User: The target is the DUF3800 domain-containing protein from Actinomyces, and the binder is a nanobody. Both chains are numbered sequentially.
Target sequence: MTVMAYGDESVRRRGVPEPVYLMGAYVHDTSQADPVAALSRFQHTRKLHWRDAKPKDKVAICQVIAAHGGKHLVIAAAPLEVGVREERARQRALGMLLVLLEQDYGVTRLVLERRDRAQDDKDRAVCSVMTRSGAVSDAMVLEHAYGVAESRLWVPDQVVGAYGDALAGDRSAWSHLEARTRVERVNLS
Starting binder sequence: QVQLVETGGGLVQAGGSLRLSCATSGFDIRYYVVGWYRQAPGKERELVASITGRGRTKYADSVKGRFTISRDNAKNTISLEMNSLKPDDTAVYYCNIREYFDPGDDNWGQGTQVTVSS

Modelled complex:
């Protein structure tokens, strides 16, 4: 049995109790089907984005994800006050995510959506620092992929989107994911 | 709020033993590298021992074989058992929870004094 994780981020500043940097992950058991084929009917482009979906489709998307195997994580780095750099919040959230993935889910491979080269290098630096300190084992591998080439990255996009909507007062989609999603906070204060 | 509170320091004769304890709150220590540092007057703060979430330990050469770091994840506490104490071990001992990219953001306790008399 092999598990892998796929991750994505979201930032919420308005309409939420406090500004937050969200980092989500989908833990996929490679021996089982993922929800990607069932999700393809909701895409408007070459990939599925939460913010492009209609409200009724958002509930259906989360119902599809909930009907498939896998587990989800959301790391909420908060409060993301003015003056706190988003990249720093990301680094803190990613560090917590990597530890949780290895210690509690047995994951040693995480795929994130590709950003520019300098930004991807910063992600890899987080992993390197954590390996050197022993916070994660040297088996931990962090990779980047484009969402058009790795559609499993669609899943964490929906998960952090649904959680963000729940923080903003609309739990209708999130209620379907909540039972299989672990939420953890990183304090930025 | 994150808080770290050290206890167990004091005055002890050379060859004696002490057990330091660090009560932590606001943190789930399972997911962090935690440790003990010490600082003698006029010297820089130095690592004494650290332990990872998976239980891997590191020790300063000067304390290896004499000190043992441990953690109790259920009580959210970090301990340092110090045996065969020497006058050179005299220092303020600080509990630490490591932040990953900015050492200035590491979480520190107030410290507890250990004084070893000859």
């Amino acid at each position: 049995m092999t598990v892998m994780a796929y991750g994505d981020e979201s930032v919420r500043r308005r309409g939420v109790p406090e500004p937050v940097y969200l980092m989500g992950a989908y833990v996929h058991d490679t021996s089982q089907a993922d929800p990607v084929a069932a999700l393809s009917r909701f895409q408007h482009t070459r990939k599925l984005h939460w913010r492009d979906a209609k409200p009724k489709d958002k509930v259906a998307i989360c119902q599809v994800i909930a009907a498939h195997g896998g587990k989800h994580l959301v790391i909420a780095a908060a409060p993301l006050e003015v003056g706190v750099r988003e990249e720093r919040a990301r680094q803190r959230a990613l560090g917590m995510l990597l530890v949780l993935l290895e210690q509690d889910y047995g994951v040693t491979r995480l795929v994130l959506e590709r950003r520019d080269r300098a930004q991807d290098d910063k992600d890899r630096a987080v992993c390197s620092v954590m390996t050197r300190s022993g916070a994660v084992s040297d088996a931990m591998v962090l990779e980047h992929a484009y969402g058009v080439a790795e559609s499993r990255l669609w899943v964490p996009d929906q998960v952090v989107g649904a959680y963000g909507d729940a923080l903003a007062g609309d739990r209708s989609a999130w209620s379907h994911l909540e039972a299989r999603t672990r939420v953890e906070r990183v304090n930025l204060s | 709020q994150v808080q770290l509170v050290e206890t167990g320091g004091g005055l002890v004769q050379a060859g004696g033993s002490l057990r330091l304890s660090c009560a932590t709150s606001g943190f789930d220590i399972r997911y962090y590298v935690v440790g003990w540092y010490r600082q003698a007057p006029g010297k820089e703060r130095e690592l004494v021992a650290s332990i990872t979430g998976r239980g891997r330990t590191k020790y300063a050469d000067s304390v290896k074989g004499r000190f043992t770091i441990s953690r109790d994840n259920a009580k959210n506490t970090i301990s340092l058992e110090m045996n065969s104490l020497k006058p050179d071990d005299t220092a303020v001992y600080y509990c630490n929870i490591r932040e990953y990219f900015d050492p200035g953001d590491d979480n520190w306790g107030q410290g507890t004094q250990v004084t070893v008399s000859s």
Everything said here about structure and binding comes from computation; none of it has been measured in a laboratory.

User: The first mutant combines Y31F in CDR1, T52S in CDR2 and E99D in CDR3. Is it predicted to be an improvement on the baseline?

Model: No, it is predicted to be roughly equal, so the starting design remains the baseline. Binder Y31 lies against target M96, V99, L100 and Q103 and hydrogen-bonds to D104 and R182. F31 keeps the contacts with M96, V99 and L100 but loses both hydrogen bonds, as expected without a hydroxyl. S52 has only a marginal contact with target G134, where T52 sat firmly against it. D99 preserves the salt bridge to target R92, since it keeps the negative charge. The three substitutions came together, so their separate effects are unknown.

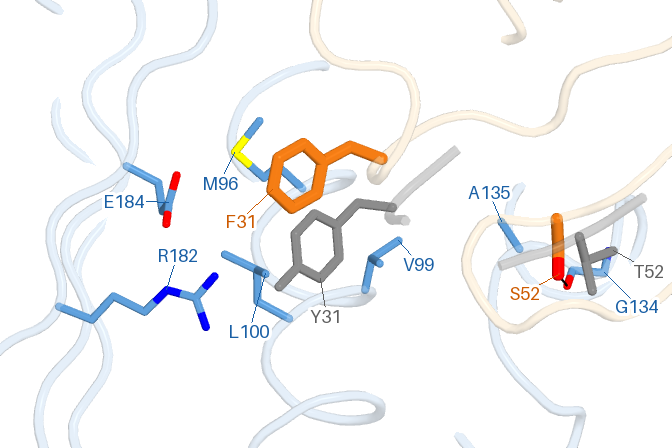
Close-up of Y31F and T52S, with the old side chains in gray, the new ones in orange, and target residues M96, V99, L100, G134, A135, R182 and E184 in blue. These views use one predicted model apiece and draw its polar contacts as dashes; the text follows the consensus of the predictions, so the two can differ.

User: Now R54G alone, in CDR2. Does predicted binding to the target drop?

Model: Yes, it is predicted to drop, and the baseline is unchanged. In the baseline, the R54 side chain rests against target S137. Glycine has no side chain to do that, and the model does not place G54 reliably enough to compare its contacts. Losing arginine's reach may explain the decline, although one contact is thin evidence.

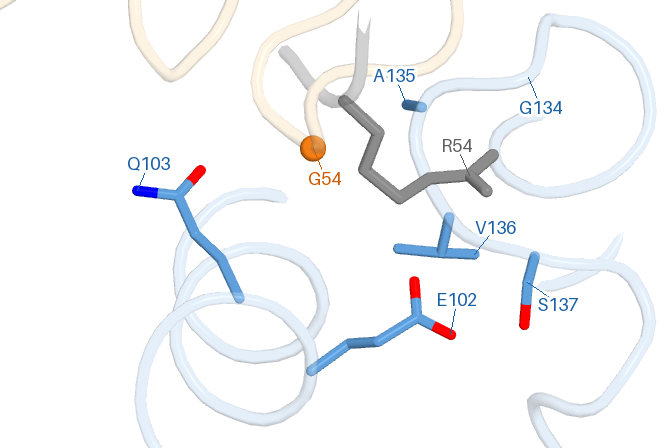
Close-up of R54G, with target residues E102, Q103, G134, A135, V136 and S137.

User: Suppose Y31F returns, this time with V33I, also in CDR1. What would happen to binding?

Model: It would be expected to improve, and F31 and I33 both enter the baseline. F31 again keeps target M96, V99 and L100 while giving up the hydrogen bonds to D104 and R182. V33 touched target A135, but I33 has no lasting contact with the target. Elsewhere, the T52 side chain gains a hydrogen bond to the backbone of target G134, and R54 now lies against G134 and A135. Those gains may outweigh the losses, but the pair cannot be separated.

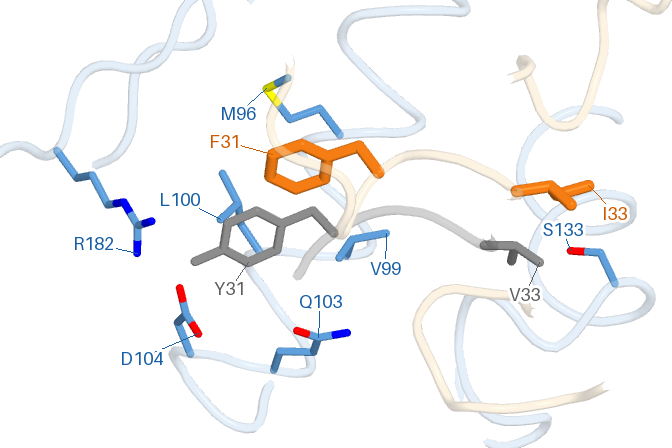
Close-up of Y31F and V33I, with target residues M96, V99, L100, Q103, D104, S133 and R182.

User: What is your verdict on G53S in CDR2: a help, a hindrance, or neither?

Model: Neither, by prediction, so G53 stays in the baseline. G53 makes only slight contact with target Q103. S53 adds hydrogen bonds to Q103 and to the backbone of A135, as a small polar side chain can. The contacts look richer, yet they do not translate into a predicted gain, and nothing in them says why.

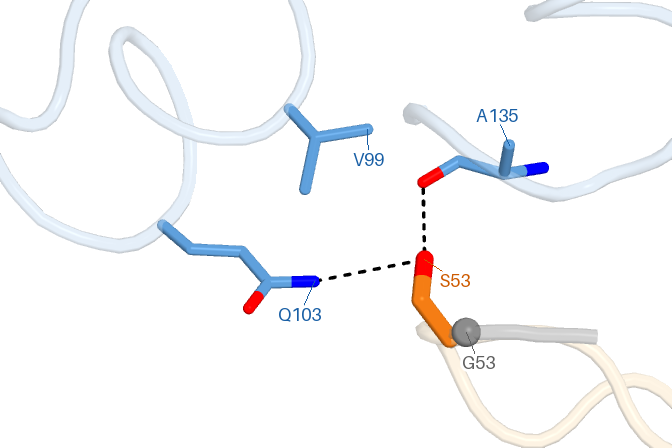
Close-up of G53S, with target residues V99, Q103 and A135.

User: How would you characterise the impact of T52S, on its own, on the bound state?

Model: The bound state is predicted to be stabilised, and S52 joins the baseline. T52 already hydrogen-bonds through its side chain to the backbone of target G134. S52 keeps that bond and also settles against G134, while neighbouring R54 gains a backbone-to-backbone hydrogen bond with the same residue. Serine keeps the hydroxyl without threonine's extra methyl, which may allow a closer fit.

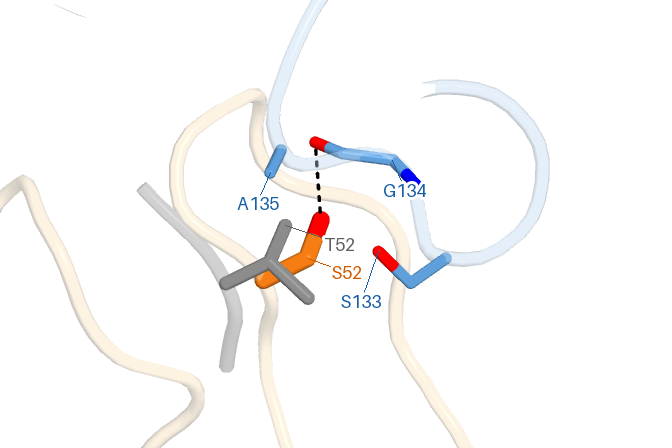
Close-up of T52S, with target residues S133, G134 and A135.

User: Three CDR3 substitutions come next: E99F, Y100I and D102Y. How do they alter the interaction between binder and target?

Model: The interaction is predicted to be severely diminished, and the baseline stands. It has E99 in a salt bridge with target R92, D102 in another with target R88, and Y100 against target M130, S133 and A135. None of the three replacements is positioned with confidence. The mutant removes two negative charges that face arginines, which probably contributes, but the share owed to each substitution is unknown.

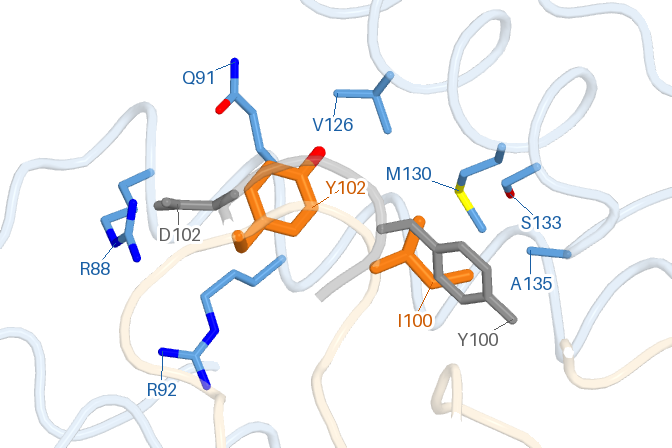
Close-up of Y100I and D102Y, with target residues R88, Q91, R92, V126, M130, S133 and A135.

User: Is the mutant joining R30Y in CDR1 to S52P in CDR2 predicted to improve on the baseline?

Model: No, it is predicted to be a large step backward, so R30 and S52 remain. R30 hydrogen-bonds to target Q103 and forms a salt bridge with target D104, despite having the like-charged R182 nearby. S52 bonds to the backbone of G134. Neither Y30 nor P52 has a dependable modelled position. Tyrosine lacks the positive charge that pairs with D104, and proline's side chain cannot hydrogen-bond, so both losses are plausible causes.

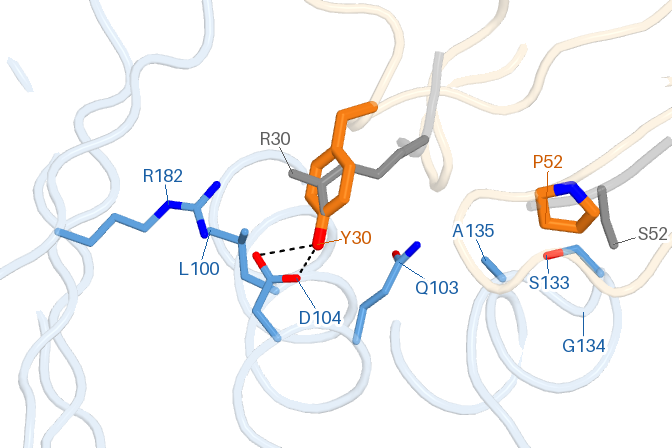
Close-up of R30Y and S52P, with target residues L100, Q103, D104, S133, G134, A135 and R182.

User: Judge I33L in CDR1 together with E99D in CDR3: does predicted binding drop?

Model: No, it is predicted to climb, and L33 and D99 enter the baseline. Position 33 has no lasting target contact before or after. E99 pairs with target R92, whereas D99 forms salt bridges with both R88 and R92. Binder R54 also reaches target E102, and F101 trades a contact with R92 for one with V126. The second salt bridge is a reasonable explanation, though L33 may contribute too.

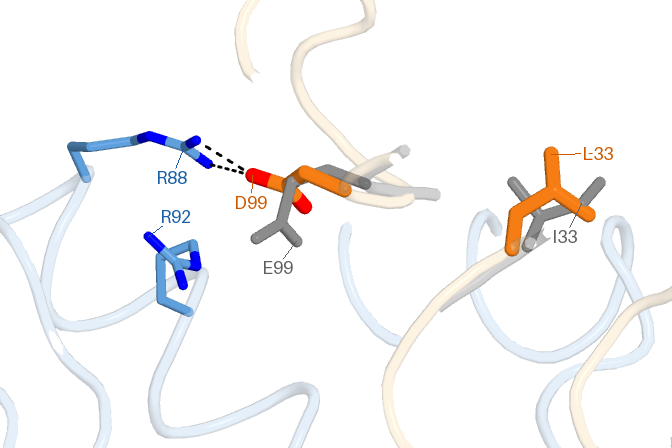
Close-up of I33L and E99D, with target residues R88 and R92.

User: Suppose G53S is introduced into this newer baseline. What would happen to binding?

Model: Probably little change, according to the prediction, so G53 stays. The glycine only grazes target Q103, G134 and A135. S53 hydrogen-bonds to Q103 and sits against A135. As in the earlier background, the added contacts bring no clear predicted benefit, and they do not reveal the reason.

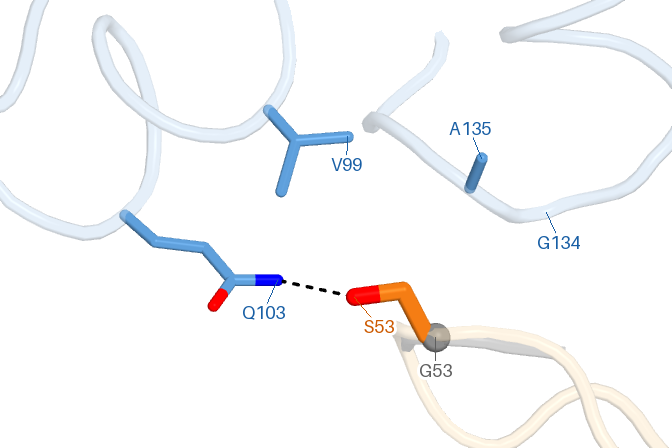
Close-up of G53S, with target residues V99, Q103, G134 and A135.

User: And D28N in CDR1: a help, a hindrance, or neither?

Model: A help, by prediction, and N28 is carried forward. Neither D28 nor N28 makes a lasting contact with the target, and no other contact changes. The substitution removes a negative charge, but the contacts do not explain why that should matter.

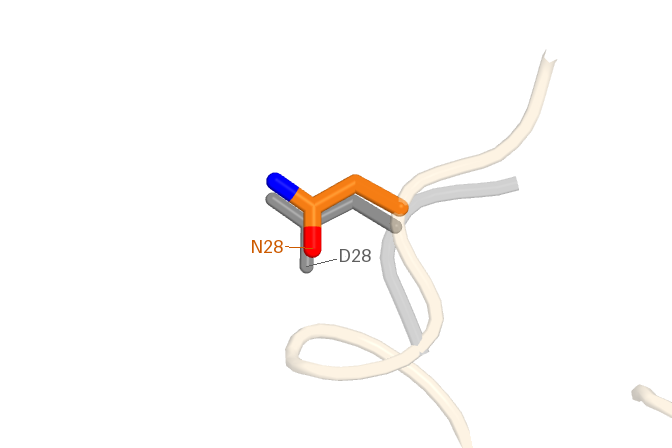
Close-up of D28N, with no target residue near enough to be drawn.

User: The next mutant has G53S and R54G in CDR2 plus G104D in CDR3. What is their impact on the bound state?

Model: The bound state is predicted to be stabilised, and S53, G54 and D104 all join the baseline. S53 now lies against target V99 and A135, and its backbone hydrogen-bonds to Q103. R54 had a salt bridge with target E102 and contacts from G134 to S137; G54 gives these up but makes backbone-to-backbone hydrogen bonds with G134 and A135. Binder residue 104 has no lasting target contact in either form. The added backbone bonds may compensate for the lost arginine. G53S alone was neutral twice and R54G alone was unfavourable in the starting design, so the gain belongs to the combination.

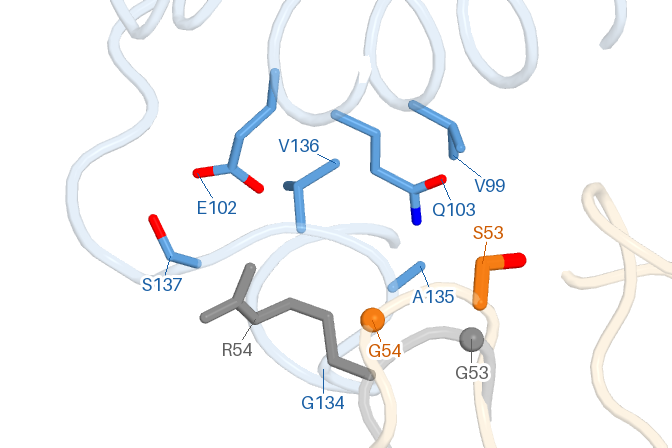
Close-up of G53S and R54G, with target residues V99, E102, Q103, G134, A135, V136 and S137.

User: How does F31H in CDR1 alter the interaction?

Model: The interaction is predicted to be greatly diminished, and F31 stays. F31 covers target M96, V99 and L100; H31 still touches M96 and L100 but loses V99. Binder R30 also loses its hydrogen bond to Q103, and Y32 loses its bond to R92. In CDR3, the salt bridge to target R88 passes from D105 to D102. Histidine is more polar than phenylalanine, so it probably suits this greasy patch less well.

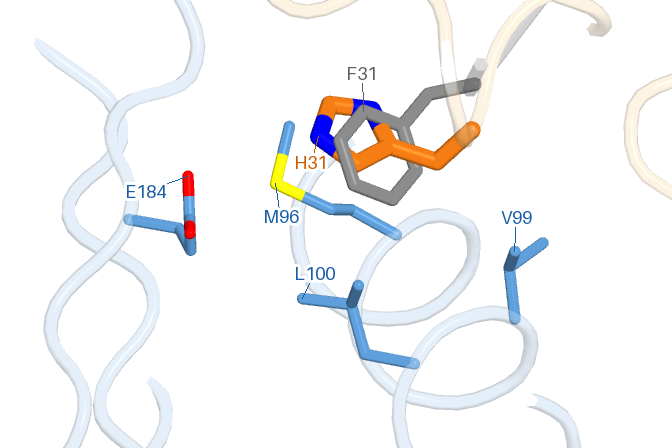
Close-up of F31H, with target residues M96, V99, L100 and E184.

User: Is the mutant pairing F31Y in CDR1 with S52T in CDR2 predicted to be an improvement?

Model: No, it is predicted to be a step backward, so the baseline keeps F31 and S52. Y31 touches the same three target residues as F31, and T52 retains the side-chain bond to the backbone of G134. Binder Y32 loses its hydrogen bond to target R92, while D102 and D105 gain salt bridges with R88 and R92. These mixed changes do not settle the cause, and the two substitutions are not separated.

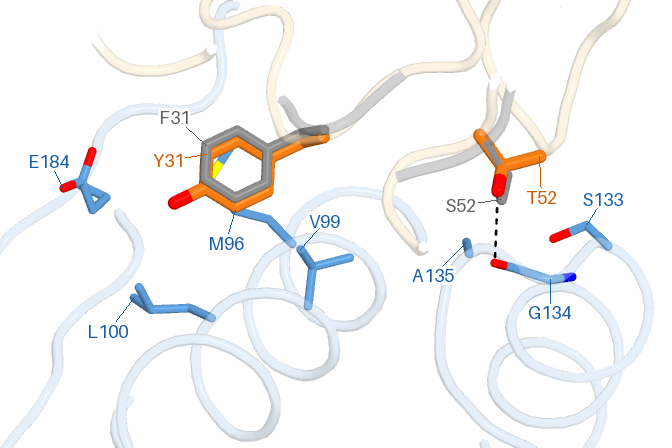
Close-up of F31Y and S52T, with target residues M96, V99, L100, S133, G134, A135 and E184.

User: Judge R56Q in CDR2 with D99E and Y100F in CDR3: does predicted binding drop?

Model: Yes, it is predicted to drop a long way, and the baseline holds. The R56 side chain hydrogen-bonds to the backbone of target R132 and rests against S133 and G134; Q56 keeps only G134. E99 still forms the salt bridge with R92, and F100 still touches M130, S133 and A135. The clearest loss is therefore at position 56, perhaps because glutamine is shorter than arginine, but the mutant does not isolate it.

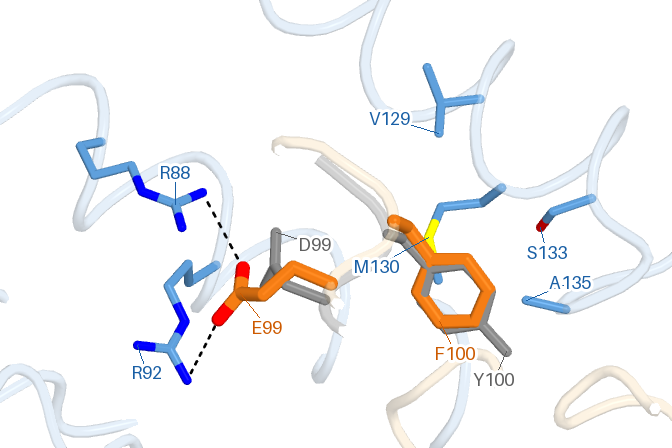
Close-up of Y100F and D99E, with target residues R88, R92, V129, M130, S133 and A135.

User: Suppose S52Q alone is introduced in CDR2. What would happen to binding?

Model: It would be expected to weaken greatly, so S52 stays. The S52 side chain bonds to the backbone of target G134, while Q52 bonds to that of S133 instead. Nearby, G54 loses its backbone hydrogen bond with G134, and R56 loses its contacts with R132 and S133. The larger side chain probably disturbs a tight fit.

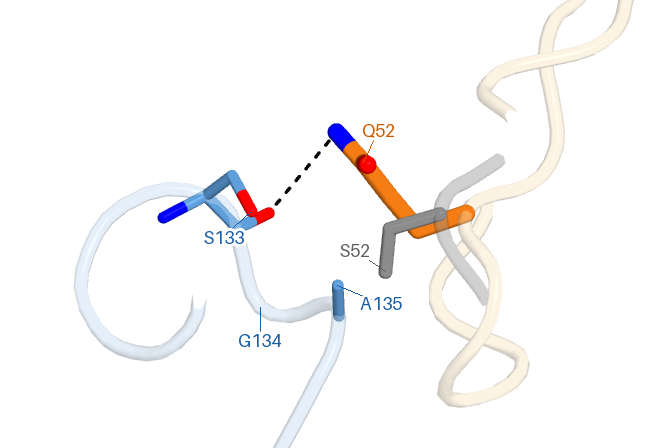
Close-up of S52Q, with target residues S133, G134 and A135.

User: What about F31I and Y32I in CDR1 with F101I in CDR3: a help, a hindrance, or neither?

Model: A serious hindrance, by prediction, and the baseline is kept. F31 covers M96, V99 and L100 on the target, Y32 hydrogen-bonds to R92, and F101 sits among Q91, G95, V126, V129 and M130. None of the three isoleucines has a trustworthy modelled position. Isoleucine is greasy but lacks an aromatic ring, and it cannot replace tyrosine's hydrogen bond. Either loss could matter, and the substitutions are not separated.

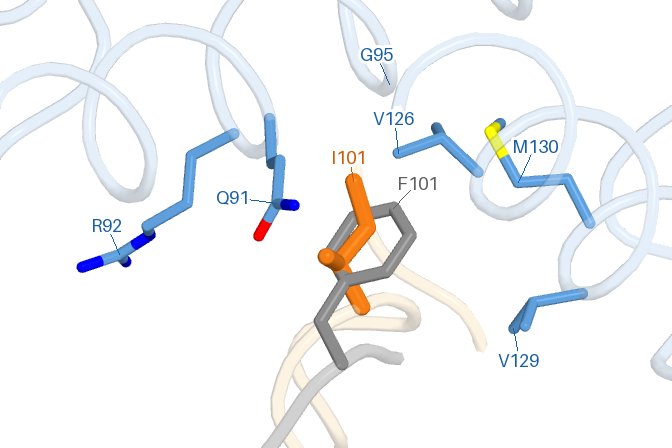
Close-up of F101I, with target residues Q91, R92, G95, V126, V129 and M130.

User: Which design is the overall best, then?

Model: It is the mutant that introduced S53, G54 and D104. Relative to the start, it carries D28N, Y31F, V33L, T52S, G53S, R54G, E99D and G104D, and its binding is predicted to be far better.
Best design: QVQLVETGGGLVQAGGSLRLSCATSGFNIRFYLVGWYRQAPGKERELVASISSGGRTKYADSVKGRFTISRDNAKNTISLEMNSLKPDDTAVYYCNIRDYFDPDDDNWGQGTQVTVSS

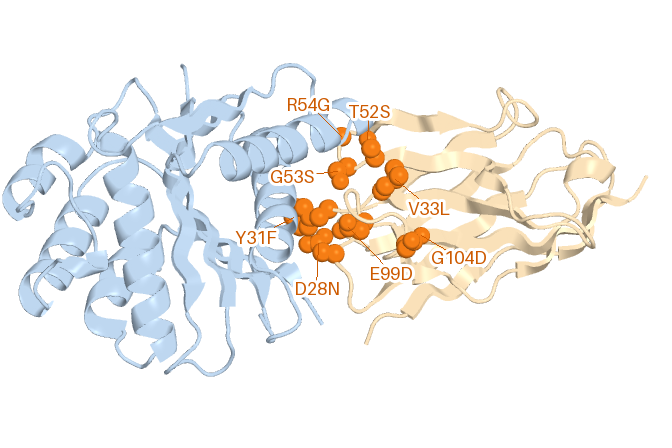
The whole complex of the best design, with the target in pale blue, the binder in pale orange, and the side chains that differ from the start as orange spheres.

User: What does this target want from a binder?

Model: The predictions favor three kinds of contact. First, aromatic side chains suit the greasy surfaces: F31 over target M96, V99 and L100, F101 among V126, V129 and M130, and Y100 beside M130 and A135. At position 31, histidine alone is strongly disfavoured. Tyrosine is less clear, because its return was tested only alongside S52T. The isoleucines also failed only in groups.

Second, charge should complement the target. Acids at binder positions 99 and 105 answer target R92 and R88, and R30 pairs with D104. Aspartate and glutamate both keep the bridge at 99, so the preference for aspartate is tentative. Avoid giving up these charges, though the mutants that did so also changed other residues.

Third, CDR2 needs a close fit along target R132 to A135. Serine at 52 is the best-supported choice: it improves on threonine when tested alone, and glutamine there is sharply unfavourable. R56 appears useful for reaching the R132 backbone, but its replacement was never tested alone. G54 is favoured only together with S53 and D104, so it should not be treated as a gain in itself.

Finally, contacts are an incomplete guide. D28N is predicted to help without touching the target, while G53S alone adds contacts without a clear benefit.